Q: The target is an FeS cluster biogenesis domain-containing protein from Enterococcus.

Target sequence: MYLEIADELKPRFEDYLKDSVVVLDLDDGVGKYTKVGFCSLDISFRFLVLRKDQDRSDYQAPLESNVGELFVKEHSVIHLDEKMKLEFDAPRGLTKLKGTSGLIDGNVQIIDLREQ

Starting binder sequence: GAKVRELLRQLEDAAEYIRHTSAKIKKAKENPDKVPPEILAKFKKQRAKAIRKYYDVLRALRAQ

A: All structures and effects described here are computed predictions, plausible but unverified by measurement.

Q: Consider Ala14Ser with Tyr17Asn, in the binder's first helix. Ala14 grazes target Phe38, while Tyr17 rests against target Phe38, Leu41, Leu103 and Ile104. Does the pair raise, lower, or preserve binding?

A: It lowers predicted binding, and the candidate has no reliable pose. Asparagine is probably too short and polar to cover that hydrophobic patch, though the serine may also contribute.

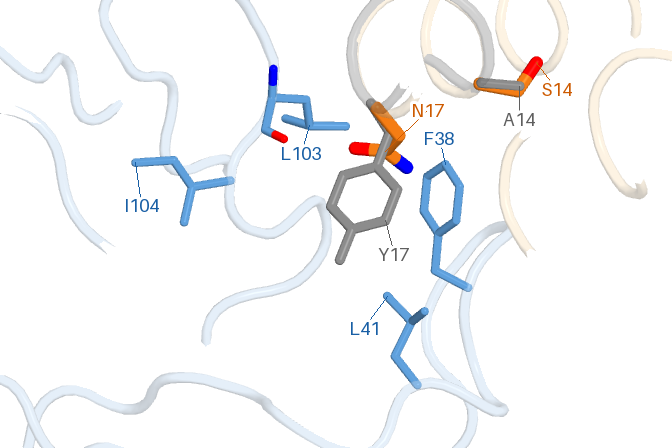
Tyr17Asn and Ala14Ser are overlaid on the baseline pose, with old side chains gray, new ones orange, and target Phe38, Leu41, Leu103 and Ile104 blue. The close-ups each come from a single predicted structure, whose polar contacts are dashed; the discussion ignores those that don't recur across predictions.

Q: Binder Asp13, in the first helix, forms salt bridges with target Arg92 and Lys96 and touches Leu103. Lys34, in the binder's loop, brushes target Ile78. Does the Asp13Ala and Lys34His variant enhance binding?

A: No, it reduces modelled binding, and its placement is uncertain. Alanine cannot pair with the two positive residues, which seems a likelier cause than the loop substitution.

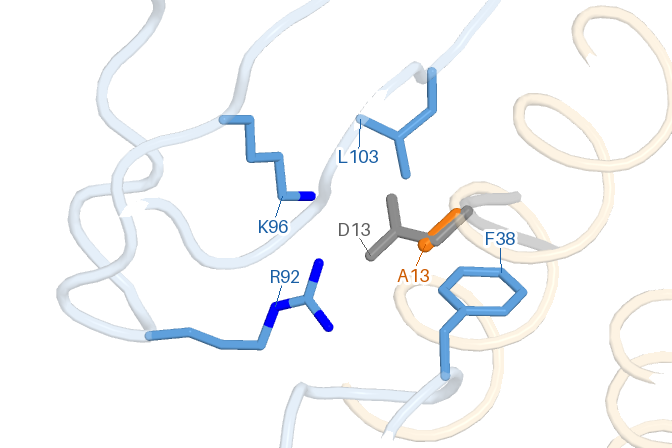
Asp13Ala is overlaid on the baseline pose beside target Arg92, Lys96 and Leu103.

Q: Gln10Lys with Tyr17Asp changes a first-helix glutamine that just reaches target Arg92, plus the tyrosine on the hydrophobic patch. Good idea or bad idea for binding?

A: Bad idea; predicted binding drops, with no dependable pose. A charge among nonpolar side chains is probably costly, and the new lysine might also repel target Arg92.

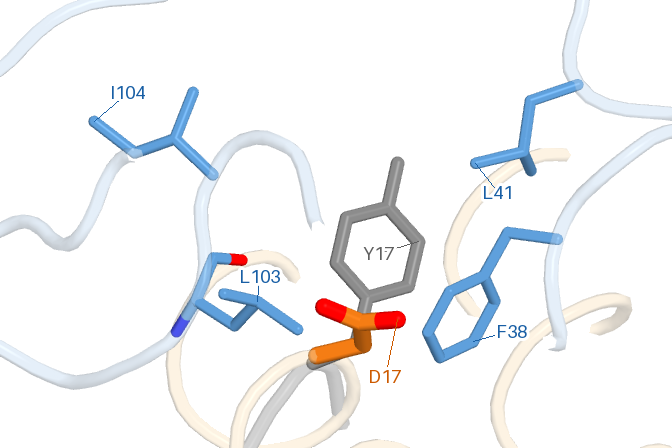
Tyr17Asp is placed on the baseline pose among target Phe38, Leu41, Leu103 and Ile104.

Q: Tell me if Tyr17Leu with His20Tyr compromises binding. Binder His20, a helical turn beyond Tyr17, lies against target Gly102 and shares the tyrosine's contacts with Leu103 and Ile104.

A: Yes, binding is predicted to suffer, and no clear pose emerges. Leucine may cover less surface than the aromatic ring, or tyrosine may crowd the histidine's site. Their effects cannot be separated here.

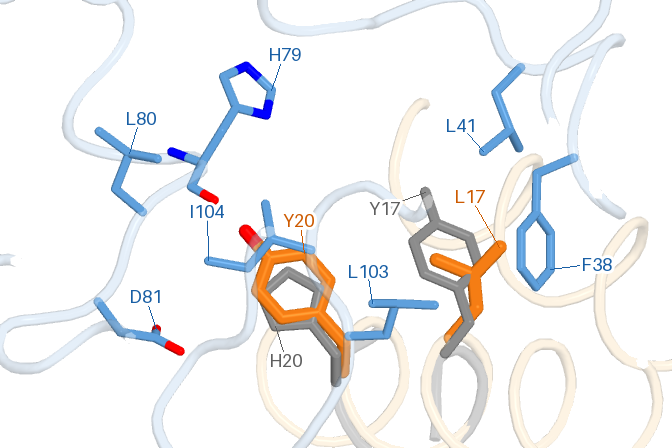
His20Tyr and Tyr17Leu are overlaid on the baseline pose near target Phe38, Leu41, His79, Leu103 and Ile104.

Q: In the binder's second helix, Lys49 hydrogen-bonds to the backbone of target Ser40 and leans on Leu41, while binder Lys53 skims target Gly37. Does Lys49His with Lys53Gln disrupt association?

A: Yes, modelled association is disrupted, leaving the new contacts unclear. Histidine may lack the reach to meet that target loop as lysine does, although both substitutions remove positive charge.

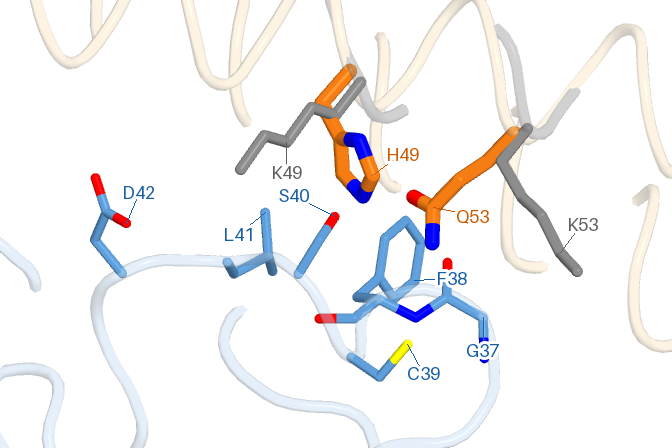
Lys49His and Lys53Gln are set on the baseline pose beside target Gly37, Ser40, Leu41 and Asp42.

Q: Consider Lys49Leu alone, at the same contact with target Ser40 and Leu41. Does it raise, lower, or preserve binding?

A: It lowers computed binding, without a trustworthy pose. Leucine offers a nonpolar surface but no charge or side-chain hydrogen bond, suggesting that the lysine's amino group matters.

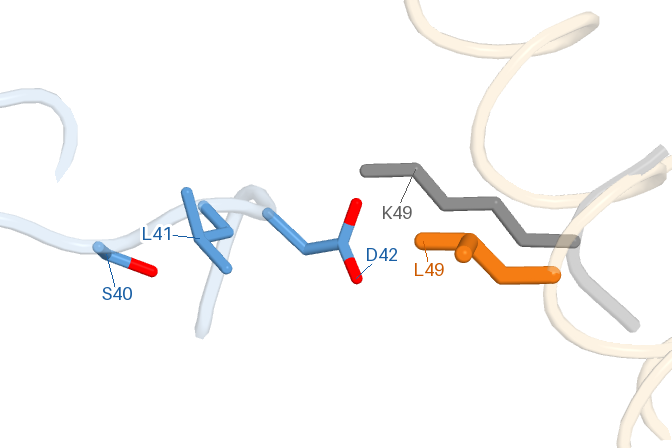
Lys49Leu is shown with target Ser40, Leu41 and Asp42.

Q: Binder Glu16, in the first helix, pairs with target Lys98, touches Gly102 and makes a backbone-to-backbone hydrogen bond with Leu103. Binder Lys42, in the second, grazes target Ile43. Does Glu16Trp with Lys42Arg enhance binding?

A: No, expected binding falls, and the binder cannot be placed with confidence. Trading an acid for a bulky ring could disturb the close backbone approach, though the milder arginine substitution may play a part.

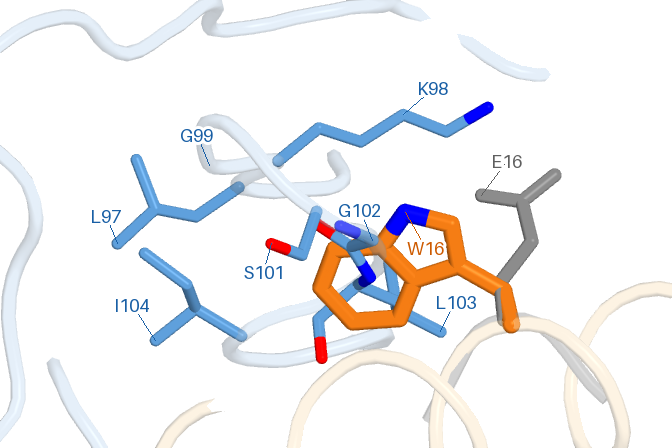
Glu16Trp is overlaid on the baseline pose near target Lys98, Gly102 and Leu103.

Q: Asp13Leu alone replaces the binder's aspartate beside target Arg92, Lys96 and Leu103. Good idea or bad idea?

A: Bad idea; binding drops in the prediction, and the pose is unresolved. Any hydrophobic contact leucine might make with target Leu103 apparently cannot repay the loss of the salt bridges.

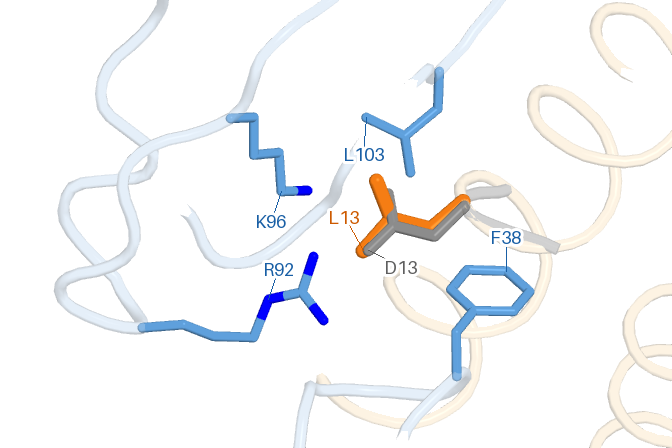
Asp13Leu is placed on the baseline pose with target Arg92, Lys96 and Leu103.

Q: Tell me if His20Phe alone compromises binding. It changes the binder's ring against target Gly102, Leu103 and Ile104.

A: Yes, predicted binding is compromised. There is no reliable pose to explain why so modest a change hurts. The starting sequence remains the baseline.

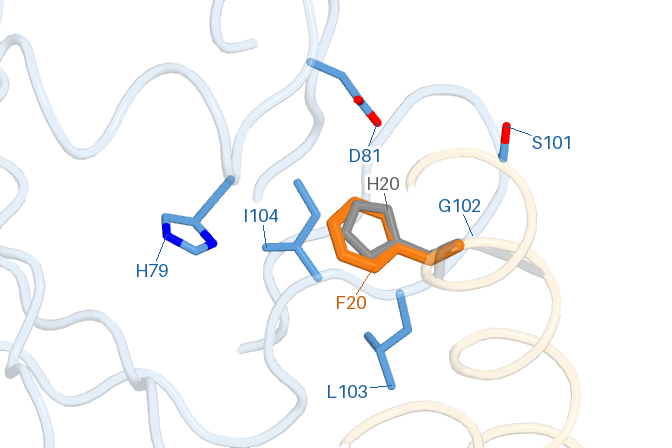
His20Phe is overlaid on the baseline pose beside target Gly102, Leu103 and Ile104.

Q: Binder Lys24, in the first helix, hydrogen-bonds to the backbones of target Ile78 and Leu80, touches His79 and pairs with Asp81. Does Lys24Arg, together with Lys49Ser at the contact with target Ser40 and Leu41, disrupt association?

A: Yes, association is expected to weaken, and the new contacts are uncertain. Arginine keeps the charge, but its broad tip may fit poorly where lysine's compact one sits. Losing binder Lys49 could also account for the result.

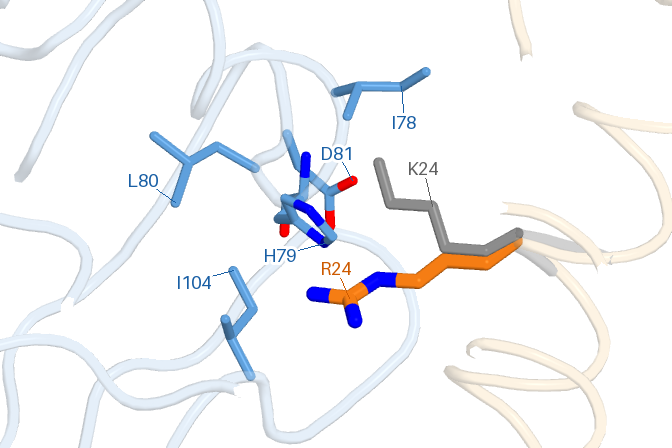
Lys24Arg is set on the baseline pose among target Ile78, His79, Leu80 and Asp81.

Q: Consider Arg9Gly, which removes a first-helix side chain that forms a salt bridge with target Asp89. Does it raise, lower, or preserve binding?

A: It raises predicted binding greatly, and this candidate becomes the baseline. The backbone of binder Gly9 hydrogen-bonds to target Arg92, while binder Tyr17 loses contact with target Leu103. Glycine usually destabilizes a helix, but removing a large positive side chain may let target Arg92 approach, outweighing both that cost and the lost salt bridge.

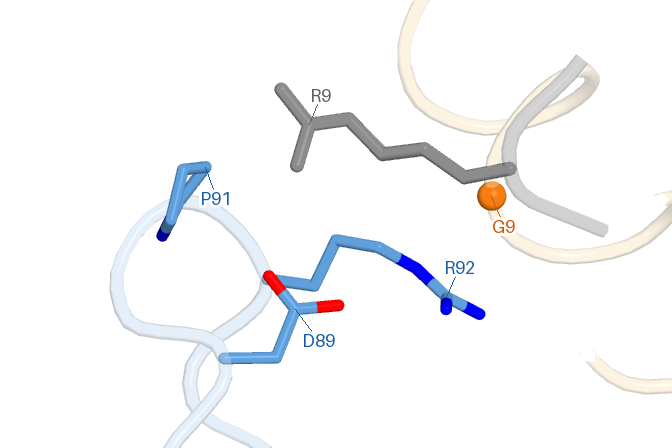
Arg9Gly is shown with target Asp89, Pro91 and Arg92.

Q: With Gly9 in place, binder His20 still lies against target Gly102, Leu103 and Ile104. Does His20Phe enhance binding in this setting?

A: No, modelled binding is essentially unaltered, so the baseline keeps histidine. Phenylalanine touches the same residues, though binder Lys24 no longer rests on target His79. Since this substitution hurts the starting sequence, its cost seems to depend on the rest of the interface.

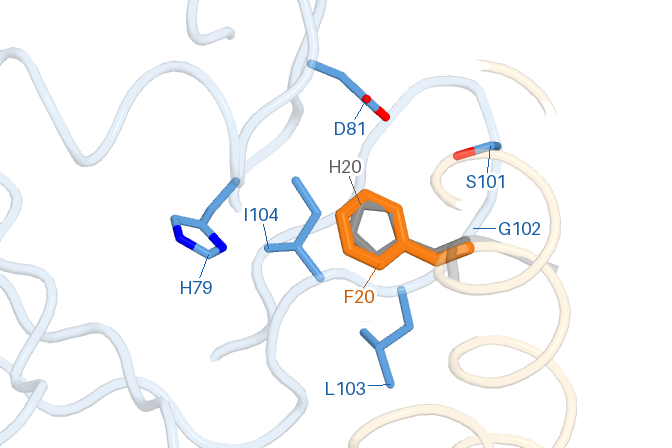
His20Phe is shown beside target His79, Gly102, Leu103 and Ile104.

Q: Asp13Thr with Ile39Tyr changes the binder's partner for target Arg92 and Lys96, plus a second-helix residue resting on target Ile78. Good idea or bad idea?

A: Bad idea; computed binding drops sharply, with no credible pose. Threonine, like alanine and leucine, lacks the negative charge this site appears to need. The larger tyrosine may add crowding.

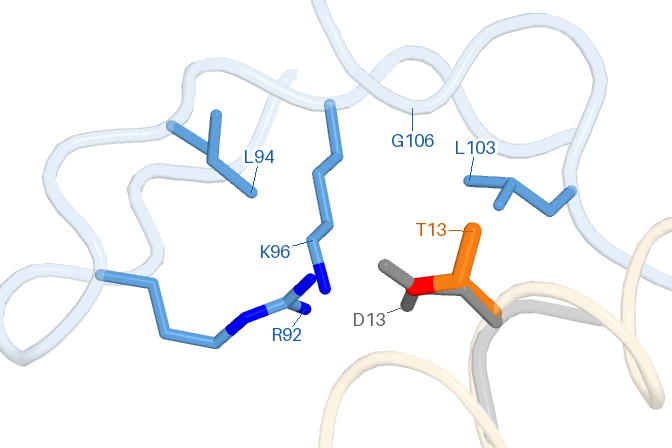
Asp13Thr is overlaid on the baseline pose near target Arg92, Leu94, Lys96 and Leu103.

Q: Tell me if Arg19Ser with Lys45His compromises binding. Binder Arg19, in the first helix, lies against target Ser101, and binder Lys45, in the second, only brushes target Leu41 in this baseline.

A: It doesn't; it strengthens predicted binding, and both substitutions join the baseline. Binder Ser19 hydrogen-bonds to the backbone of target Ser101, and binder His45 settles against target Leu41. A short hydroxyl plausibly suits the loop backbone, and a ring offers the leucine a broader surface, but neither can be credited alone.

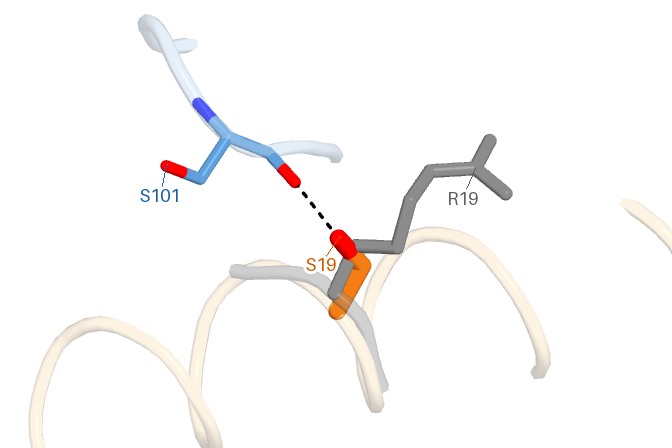
Arg19Ser is shown with target Ser101.

Q: Binder Glu16 now touches target Leu103 and keeps their backbone hydrogen bond, while binder Lys24 engages target Ile78 through Asp81. Does Glu16Leu with Lys24Glu disrupt association?

A: Yes, modelled association is severely disrupted, and no dependable pose remains. Glutamate at binder position 24 would face target Asp81 and backbone oxygens, so repulsion is likely. The leucine may add to the loss.

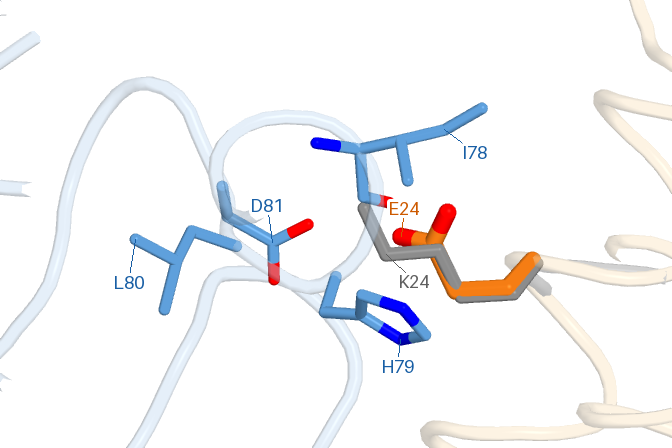
Lys24Glu is placed on the baseline pose among target Ile78, His79, Leu80 and Asp81.

Q: Consider Gly9Trp with Glu16Phe, where the binder's backbone hydrogen-bonds to target Arg92 and Leu103, respectively. Does the pair raise, lower, or preserve binding?

A: It lowers predicted binding greatly, leaving the placement uncertain. Large rings may obstruct the close approach those bonds require, though either substitution could be responsible.

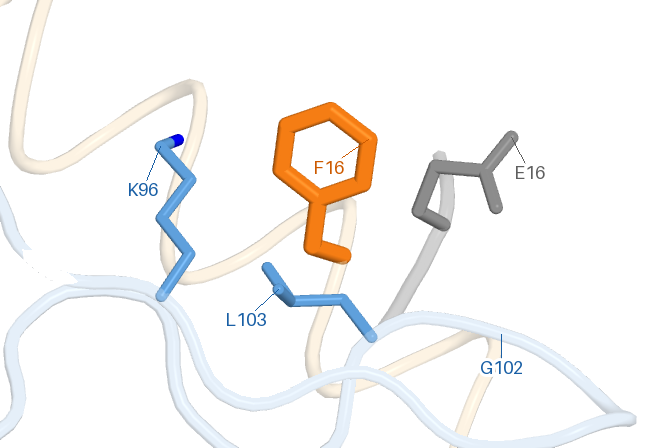
Glu16Phe is shown with target Lys96, Gly102 and Leu103.

Q: Which candidate is best overall?

A: The one carrying Arg9Gly, Arg19Ser and Lys45His. It is predicted to bind far better than the start, with a confidently modelled interface.

Its sequence: GAKVRELLGQLEDAAEYISHTSAKIKKAKENPDKVPPEILAKFKHQRAKAIRKYYDVLRALRAQ

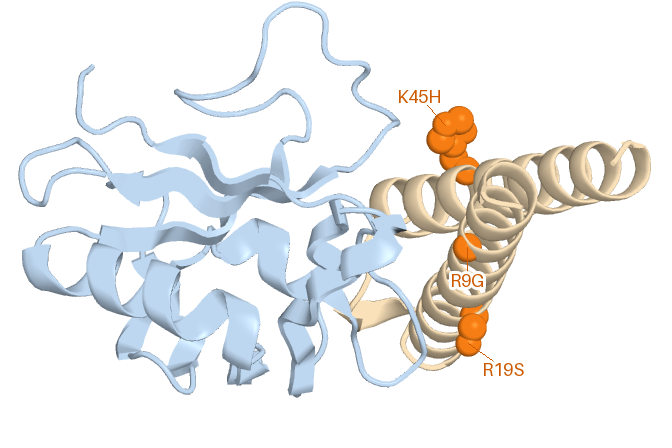
The final complex shows the target in pale blue and the binder in pale orange, with side chains that differ from the start as orange spheres.

Q: What does this target want from a binder?

A: The predictions favor well-placed charges along the binder's first helix: Asp13 against target Arg92 and Lys96, and Lys24 against target Asp81 and the neighboring backbone, although Lys24 is never changed alone. Binder Glu6 also pairs with target Arg92. On the second helix they favor Lys49, which in the final model pairs with target Asp42.

They also favor small residues at close backbone contacts, with binder Gly9 by target Arg92 and, less certainly, Ser19 by target Ser101. Binder Glu16 holds its backbone against target Leu103, and every candidate with a hydrophobic replacement there fares worse, always alongside another substitution.

Rings and nonpolar side chains cover the hydrophobic surfaces. Binder Tyr17 and His20 meet target Ile104, with phenylalanine tolerated at position 20 once Gly9 is present. Binder His45 meets target Leu41, and binder Val35, Ile39 and Phe43 gather around target Ile78.

The predictions argue against neutralizing binder positions 13 or 49. More tentatively, they disfavor reversing the charge at 24, placing small polar residues at 17, or adding bulk at 9 and 16.